Mutating a minibinder against a bacterial STAS/SEC14 domain-containing protein

The target is a bacterial STAS/SEC14 domain-containing protein.

Target sequence: MLVYTTKNGQVEWLEAEKIVVKTFSGFIYGEEMKTAFNEGLEALKKNNGCKWLSDNRGLKPYRQEDVKWINDTWFPQALKAGWKYWAVLEPETILGQVSMRNFLDFYQQLGITLRVFHSMEDGLAWLNSVQ

Starting binder sequence: RKILNEVLSEMTLEEEDDEKFHKYVAESFGFEPETKGEIATAIFLIYEKLSDEQLEQIKKEKVQFKKEYIEVLKEEEQ

The two are predicted to dock like this:
């Protein structure tokens, strides 16, 4: 079910798999980015889900202020909602990849199980394999 | 390290677009540079941790990546 779409993003709830799939591309930021994160979280909460896939293959690095918002506001709310598993599809550019790994390092010890993949098929397969 | 020096020497922070691009890259890694010198330092710290293969790929990607970023900035100024 398509939950939200915008110029640089899409959020989908996979009803059978019980996964939120968020796809970002280009330079997404500000309210466009925040709305996508929040719509995905509401879908997760409404359906008692715990699995999230971020498709960042087309994503360029986030702006600093947006990273701060994700860290300080969104992520704590997602943890409280029961989020457990995070599959991340790695950006295509090297600067995107390295920037994303620095971003993700913050989360590695905060109570979710996080893995990085290079394809939608592999990310979904892993999320379908965990409980 | 030859490739590290090559990639760093390609910065031309006196050019406004190049300064804006490299400031954005530095900020993407958590730095908050306010001067050209601080931008150059942040970029050095980021790139010195990368492998020669990663730096070769950045050299190939950077021109198009910078162009796309500057185009987004121009759209925001409207």
């Amino acid at each position: 079910m398509l939950v939200y779409t915008t110029k640089n993003g899409q959020v989908e709830w996979l009803e059978a798999e019980k996964i939120v799939v968020k796809t970002f591309s280009g330079f997404i930021y500000g309210e466009e980015m925040k709305t996508a994160f929040n719509e995905g979280l509401e879908a997760l909460k409404k359906n008692n889900g715990c699995k999230w896939l971020s498709d960042n293959r087309g994503l360029k690095p986030y702006r600093q202020e947006d990273v701060k918002w994700i860290n300080d506001t969104w992520f704590p709310q997602a943890l409280k909602a029961g989020w457990k598993y995070w599959a991340v599809l790695e950006p295509e550019t090297i600067l995107g990849q390295v920037s994303m790994r620095n971003f993700l390092d913050f989360y590695q010890q905060l109570g979710i199980t996080l893995r990085v993949f290079h394809s939608m098929e592999d990310g979904l397969a892993w999320l379908n394999s965990v409980q | 390290r030859k490739i590290l020096n090559e990639v760093l020497s390609e910065m031309t922070l006196e050019e406004e677009d190049d300064e804006k691009f490299h400031k954005y890259v530095a900020e993407s890694f958590g730095f908050e540079p306010e001067t050209k010198g601080e931008i150059a330092t942040a970029i050095f710290l980021i790139y010195e941790k990368l492998s020669d293969e990663q730096l070769e790929q950045i050299k190939k990607e950077k021109v198009q990546f910078k162009k796309e970023y500057i185009e987004v900035l121009k759209e925001e100024e409207q």

The structures here are all modeled, so every effect on binding is a prediction rather than a measurement.

The first trial makes E61I in the binder's fourth helix. The bottom line is poorer predicted binding than the starting design. Glu61 lies against the target's Thr93 and Ile94 and hydrogen bonds to the Ile94 backbone, which an isoleucine side chain cannot do. The binder shifts, Ile61 settles against the target's Lys60, Thr93 and Leu95, and several neighboring contacts are lost. The binder's Gln57 picks up a bond to the Ile94 backbone, apparently without making up the difference.

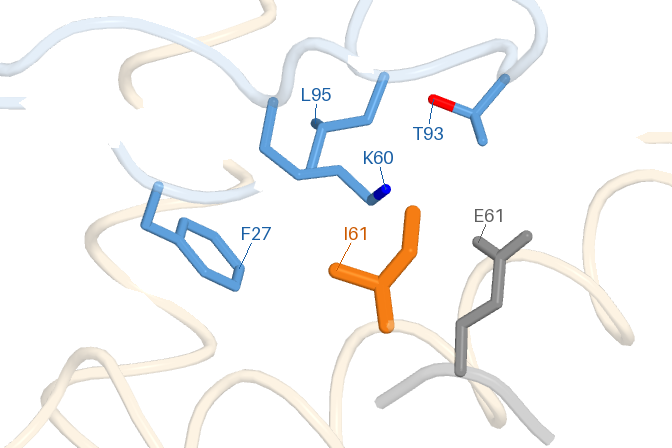
E61I near target Phe27, Lys60, Thr93 and Leu95, with the old binder laid onto the new pose, the old side chain gray, the new one orange and target residues blue. Each close-up shows one of several predicted models, with close polar atoms joined by dashes; the description keeps to bonds found in a majority of the models.

Carrying Y24R and E61L, the binder is predicted to bind far worse than the starting design. It has no reliable placement on the target. Tyr24, in the second helix, normally rests on the target's Phe27 and Pro61 and hydrogen bonds to the Pro61 backbone. Arginine removes that aromatic ring while leucine removes the Glu61 carboxylate, so either could be responsible.

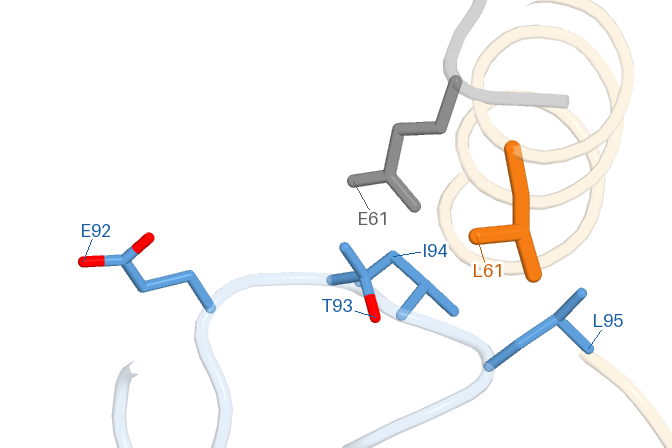
E61L laid onto the earlier pose, beside target Glu92, Thr93, Ile94 and Leu95.

After F29R and Q54N, the model shows a large loss in affinity. Phe29, in the second helix, covers the target's Leu95, Val98 and Ser99, and Gln54, in the fourth, touches its Ile94. A charge beside that largely nonpolar patch, or a shorter reach at position 54, might explain why no convincing complex forms.

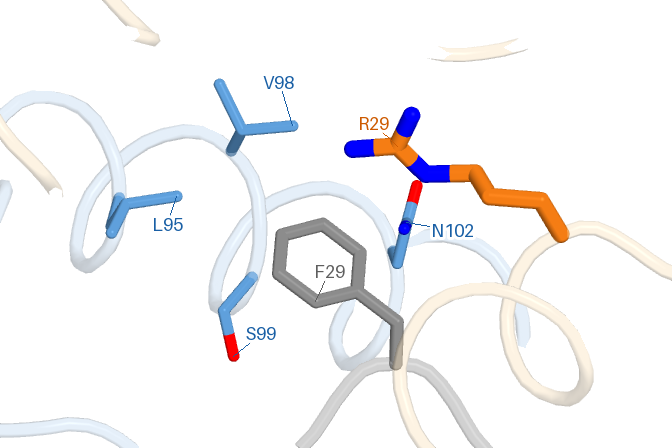
F29R laid onto the earlier pose, beside target Leu95, Val98, Ser99 and Asn102.

With H22L and E32D, the verdict is much poorer predicted binding. The binder's placement becomes uncertain, although neither His22 in its second helix nor Glu32 in the following loop has a consistent target contact beforehand. The contacts don't explain this one.

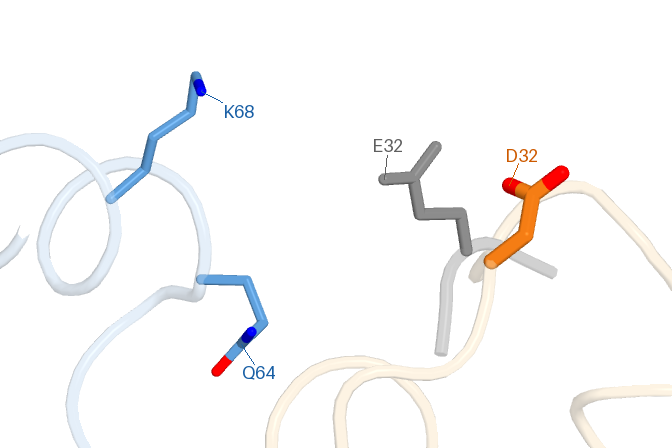
E32D with target Gln64 and Lys68.

Carrying E61D alone, the binder is expected to bind far worse than the starting design. Aspartate keeps the charge but is one methylene shorter, and the model no longer docks the binder with confidence. This suggests that the carboxylate needs glutamate's length to reach the target's Ile94 backbone.

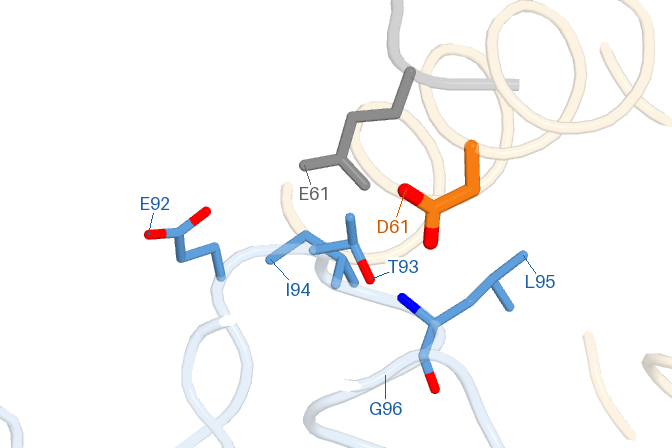
E61D laid onto the earlier pose, beside target residues Glu92 through Gly96.

After F65L, the binder shows a predicted gain in affinity over the starting design. Phe65, in the fourth helix, touches the target's Phe27, Lys60, Pro61 and Leu95, while leucine keeps only Phe27 and Lys60. Fewer contacts hardly explain a gain, though a smaller hydrophobic side chain may let the helix seat more comfortably. This becomes the best design so far, and F65L is carried forward.

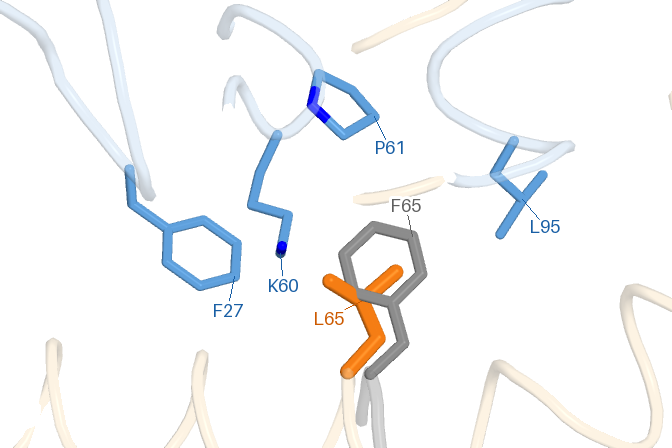
F65L with target Phe27, Lys60, Pro61 and Leu95.

The next trial adds F31L and E68Y, and the result is much poorer predicted binding than the best design so far. The loop residue Phe31 only grazes the target's Gln64, while Glu68, in the fourth helix, lies against its Phe27. No dependable arrangement emerges for the variant. Tyrosine may crowd the site or forfeit an attraction to the target's nearby Lys60, but the two mutations cannot be separated.

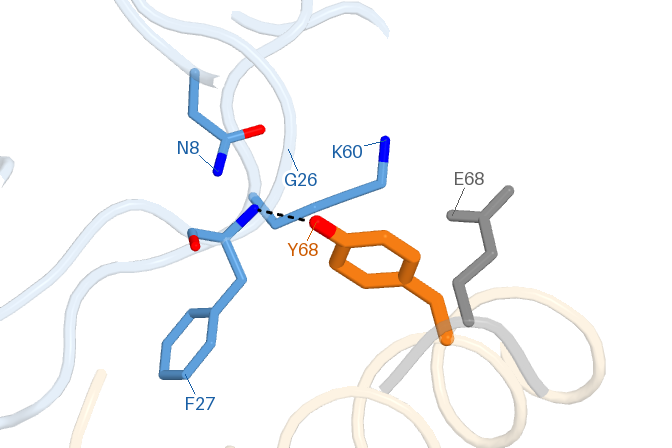
E68Y with target Asn8, Gly26, Phe27 and Lys60.

Carrying E61D, now alongside Leu65, the binder is predicted to bind far worse than the best design so far. This time there is a complex to inspect. Asp61 still touches the target's Thr93 but loses both the packing against Ile94 and the bond to its backbone, which supports the idea that reach matters.

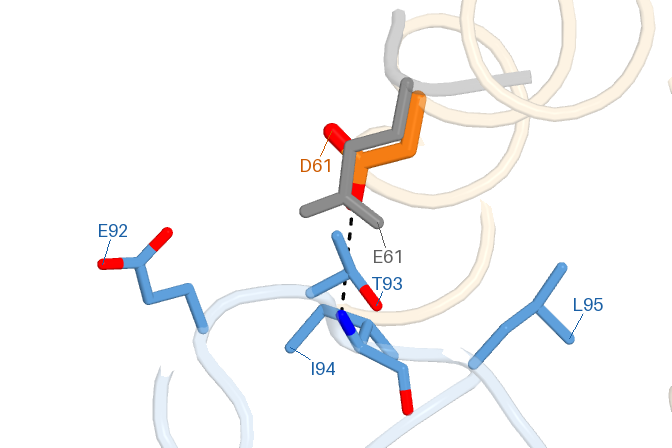
E61D with target Glu92, Thr93, Ile94 and Leu95.

After E68V and E76L, computed affinity falls steeply. Glu68 contacts the target's Phe27, and Glu76, near the end of the same helix, hydrogen bonds to the target's Tyr29 and forms a salt bridge with its Arg63. The hydrophobic replacements can make neither polar interaction, and stripping two acids from a face that meets basic residues may be why the binder finds no clear position.

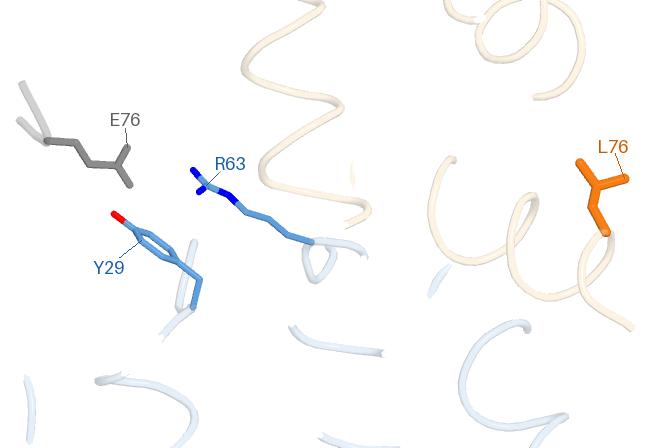
E76L laid onto the earlier pose, beside target Tyr29 and Arg63.

The bottom line on V72A with E76A is poorer predicted binding. In the fourth helix, Val72 touches the target's Phe27 and Tyr29, whereas alanine reaches only Phe27. Ala76 merely brushes Tyr29, with the hydrogen bond and the Arg63 salt bridge gone. Both truncations plausibly loosen this end of the interface, despite a new contact between the binder's Ser28 and the target's Pro61.

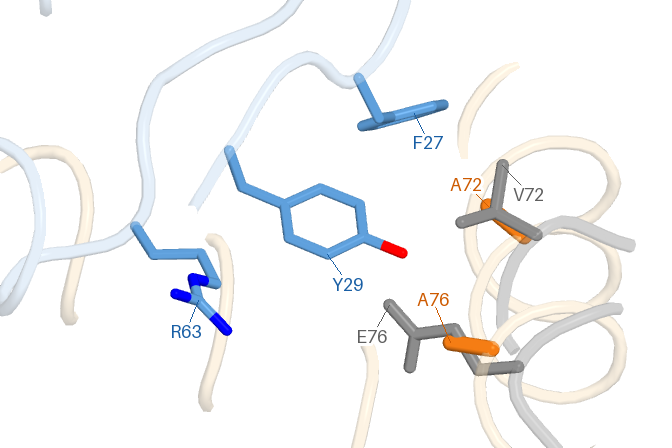
E76A and V72A with target Phe27, Tyr29 and Arg63.

Carrying Q57M and L65E, the binder is expected to bind far worse than the best design so far. Gln57, in the fourth helix, rests on the target's Ile94, and Leu65 on its Phe27 and Lys60. The variant cannot be placed reliably. A carboxylate pressed against the Phe27 ring could be costly even with a lysine nearby, though the methionine may also contribute.

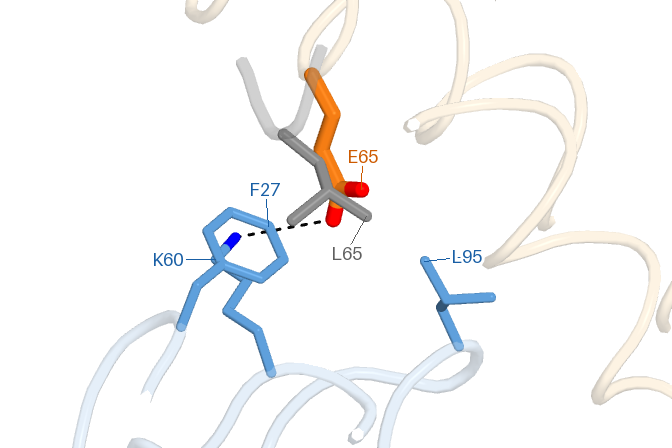
L65E with target Phe27, Lys60 and Leu95.

After Q54E, the binder shows a loss in predicted affinity. Glutamate touches the target's Ile94 just as glutamine does, so the contacts offer no explanation. The two are nearly the same shape, which suggests that a charge is less welcome than a neutral amide beside this hydrophobic residue.

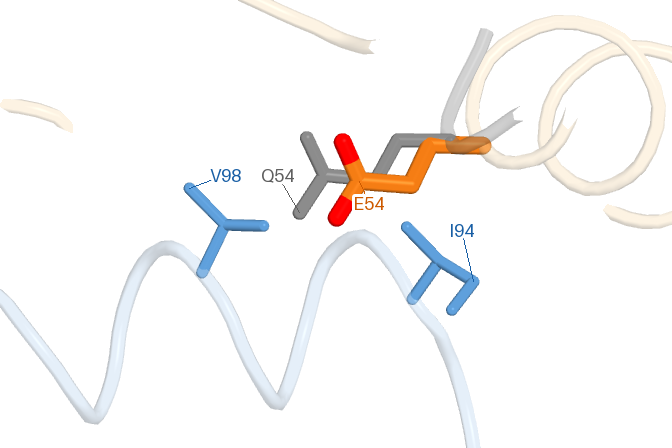
Q54E with target Ile94 and Val98.

For L50F, the outcome is poorer predicted binding. Leu50, in the loop before the fourth helix, touches the target's Val98, and phenylalanine extends to Ile94 as well. At the far end of the interface, however, the binder's Glu76 loses its hydrogen bond to the target's Tyr29. The larger ring may nudge the whole helix out of its preferred position.

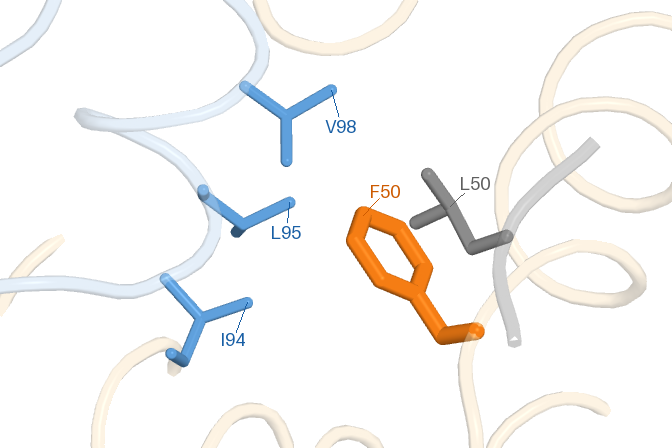
L50F with target Ile94, Leu95 and Val98.

Carrying F29N and V72F, the binder is predicted to bind better than the best design so far. Asn29 gives up phenylalanine's packing on the target's Leu95, Val98 and Ser99, and only skims Val98, Ser99 and Asn102. Phe72 keeps valine's partners, the target's Phe27 and Tyr29, now offering them an aromatic face. Meanwhile the binder's Ser28 gains a backbone hydrogen bond to the target's Ser99, and Leu65 reaches the target's Leu95. Aromatic packing at one end or a closer fit at the other could account for the gain, and neither mutation is tested alone. Both are carried forward with F65L.

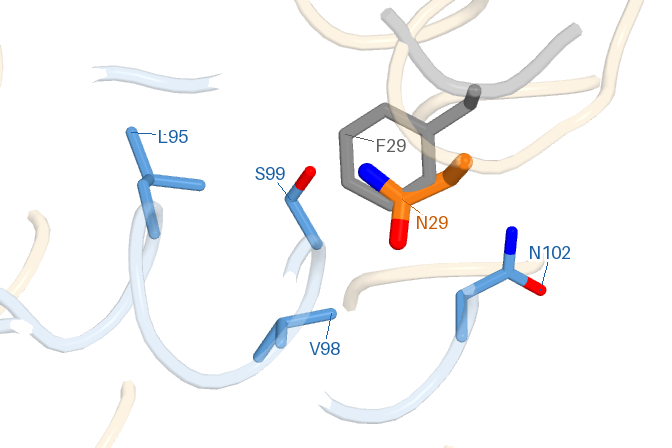
F29N with target Leu95, Val98, Ser99 and Asn102.

After K74E, computed affinity is about level with the best design so far. Neither lysine nor glutamate at this fourth-helix position keeps a contact with the target, which probably explains why the charge reversal is tolerated. A backbone hydrogen bond appears between the binder's Glu27 and the target's Gln64 without clear benefit, and the mutation is not kept.

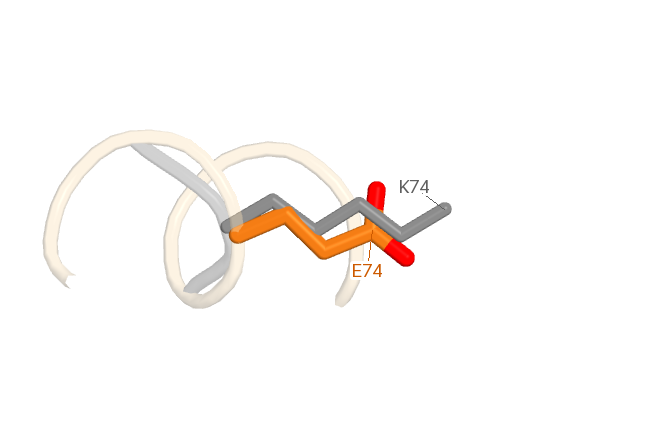
K74E, with no target residue close enough to be drawn.

The bottom line on S28L with Y47F is much poorer predicted binding. In the second helix, Leu28 lies against the target's Pro61 and Ser99, but the backbone hydrogen bond that Ser28 makes to Ser99 is gone. In the third helix, Phe47 sits more firmly than tyrosine on the target's Leu95. Elsewhere, the binder's Phe72 picks up the target's Arg63, and Glu68 leaves the target's Phe27. Leucine may prop the surfaces apart, although losing the tyrosine hydroxyl could also matter.

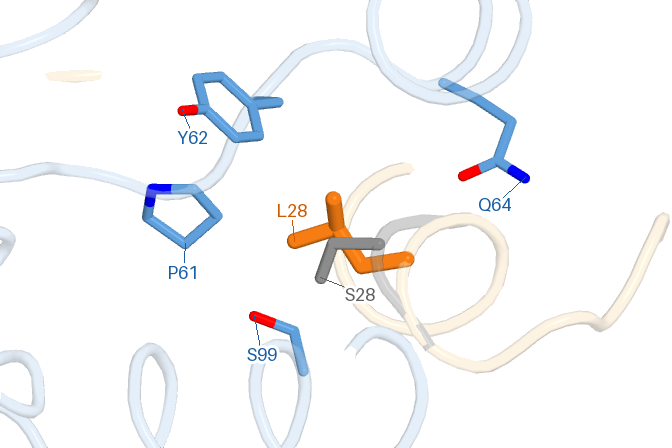
S28L with target Pro61, Tyr62, Gln64 and Ser99.

The best design overall carries F29N, F65L and V72F. It has a confidently modeled interface and is predicted to bind far better than the starting design.

Final binder sequence: RKILNEVLSEMTLEEEDDEKFHKYVAESNGFEPETKGEIATAIFLIYEKLSDEQLEQIKKEKVQLKKEYIEFLKEEEQ

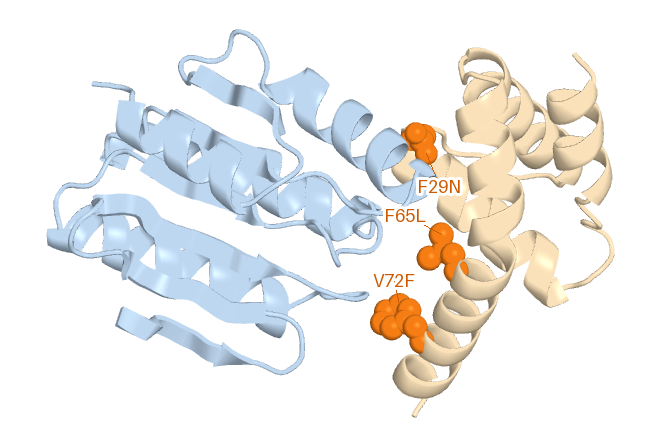
The whole final complex, with the target pale blue, the binder pale orange and the side chains that differ from the start as orange spheres.

The predictions favor a binder whose fourth helix spans two hydrophobic patches on the target, one around Ile94, Leu95 and Val98 and the other around Phe27 and Tyr29. At the first, the clearest requirement is glutamate at binder position 61, long enough to hydrogen bond to the Ile94 backbone, supported by Leu50, a neutral Gln54, Gln57 and Ile58. Between the patches, leucine is preferred to phenylalanine at position 65. The second patch is met by the binder's aromatic Tyr69 and Phe72, with Glu68 and Glu76 pairing with the target's Lys60 and Arg63. The binder's Tyr24 and small Ser28 add hydrogen bonds to the target's Pro61 and Ser99, and its Glu32 bonds to the target's Gln64. Position 29 can be small and polar, at least alongside Phe72.

The predictions argue against shortening Glu61 or making it hydrophobic, putting an acid at position 54, and enlarging Leu50 to phenylalanine. On the weaker evidence of paired mutations, they also disfavor removing the acids at 68 and 76, placing a charge at 24, 29 or 65, and adding bulk at 28. Extra hydrophobic contact alone does not reliably help, and the modeled target appears to prefer side chains sized to leave its hydrogen bonds and salt bridges within reach.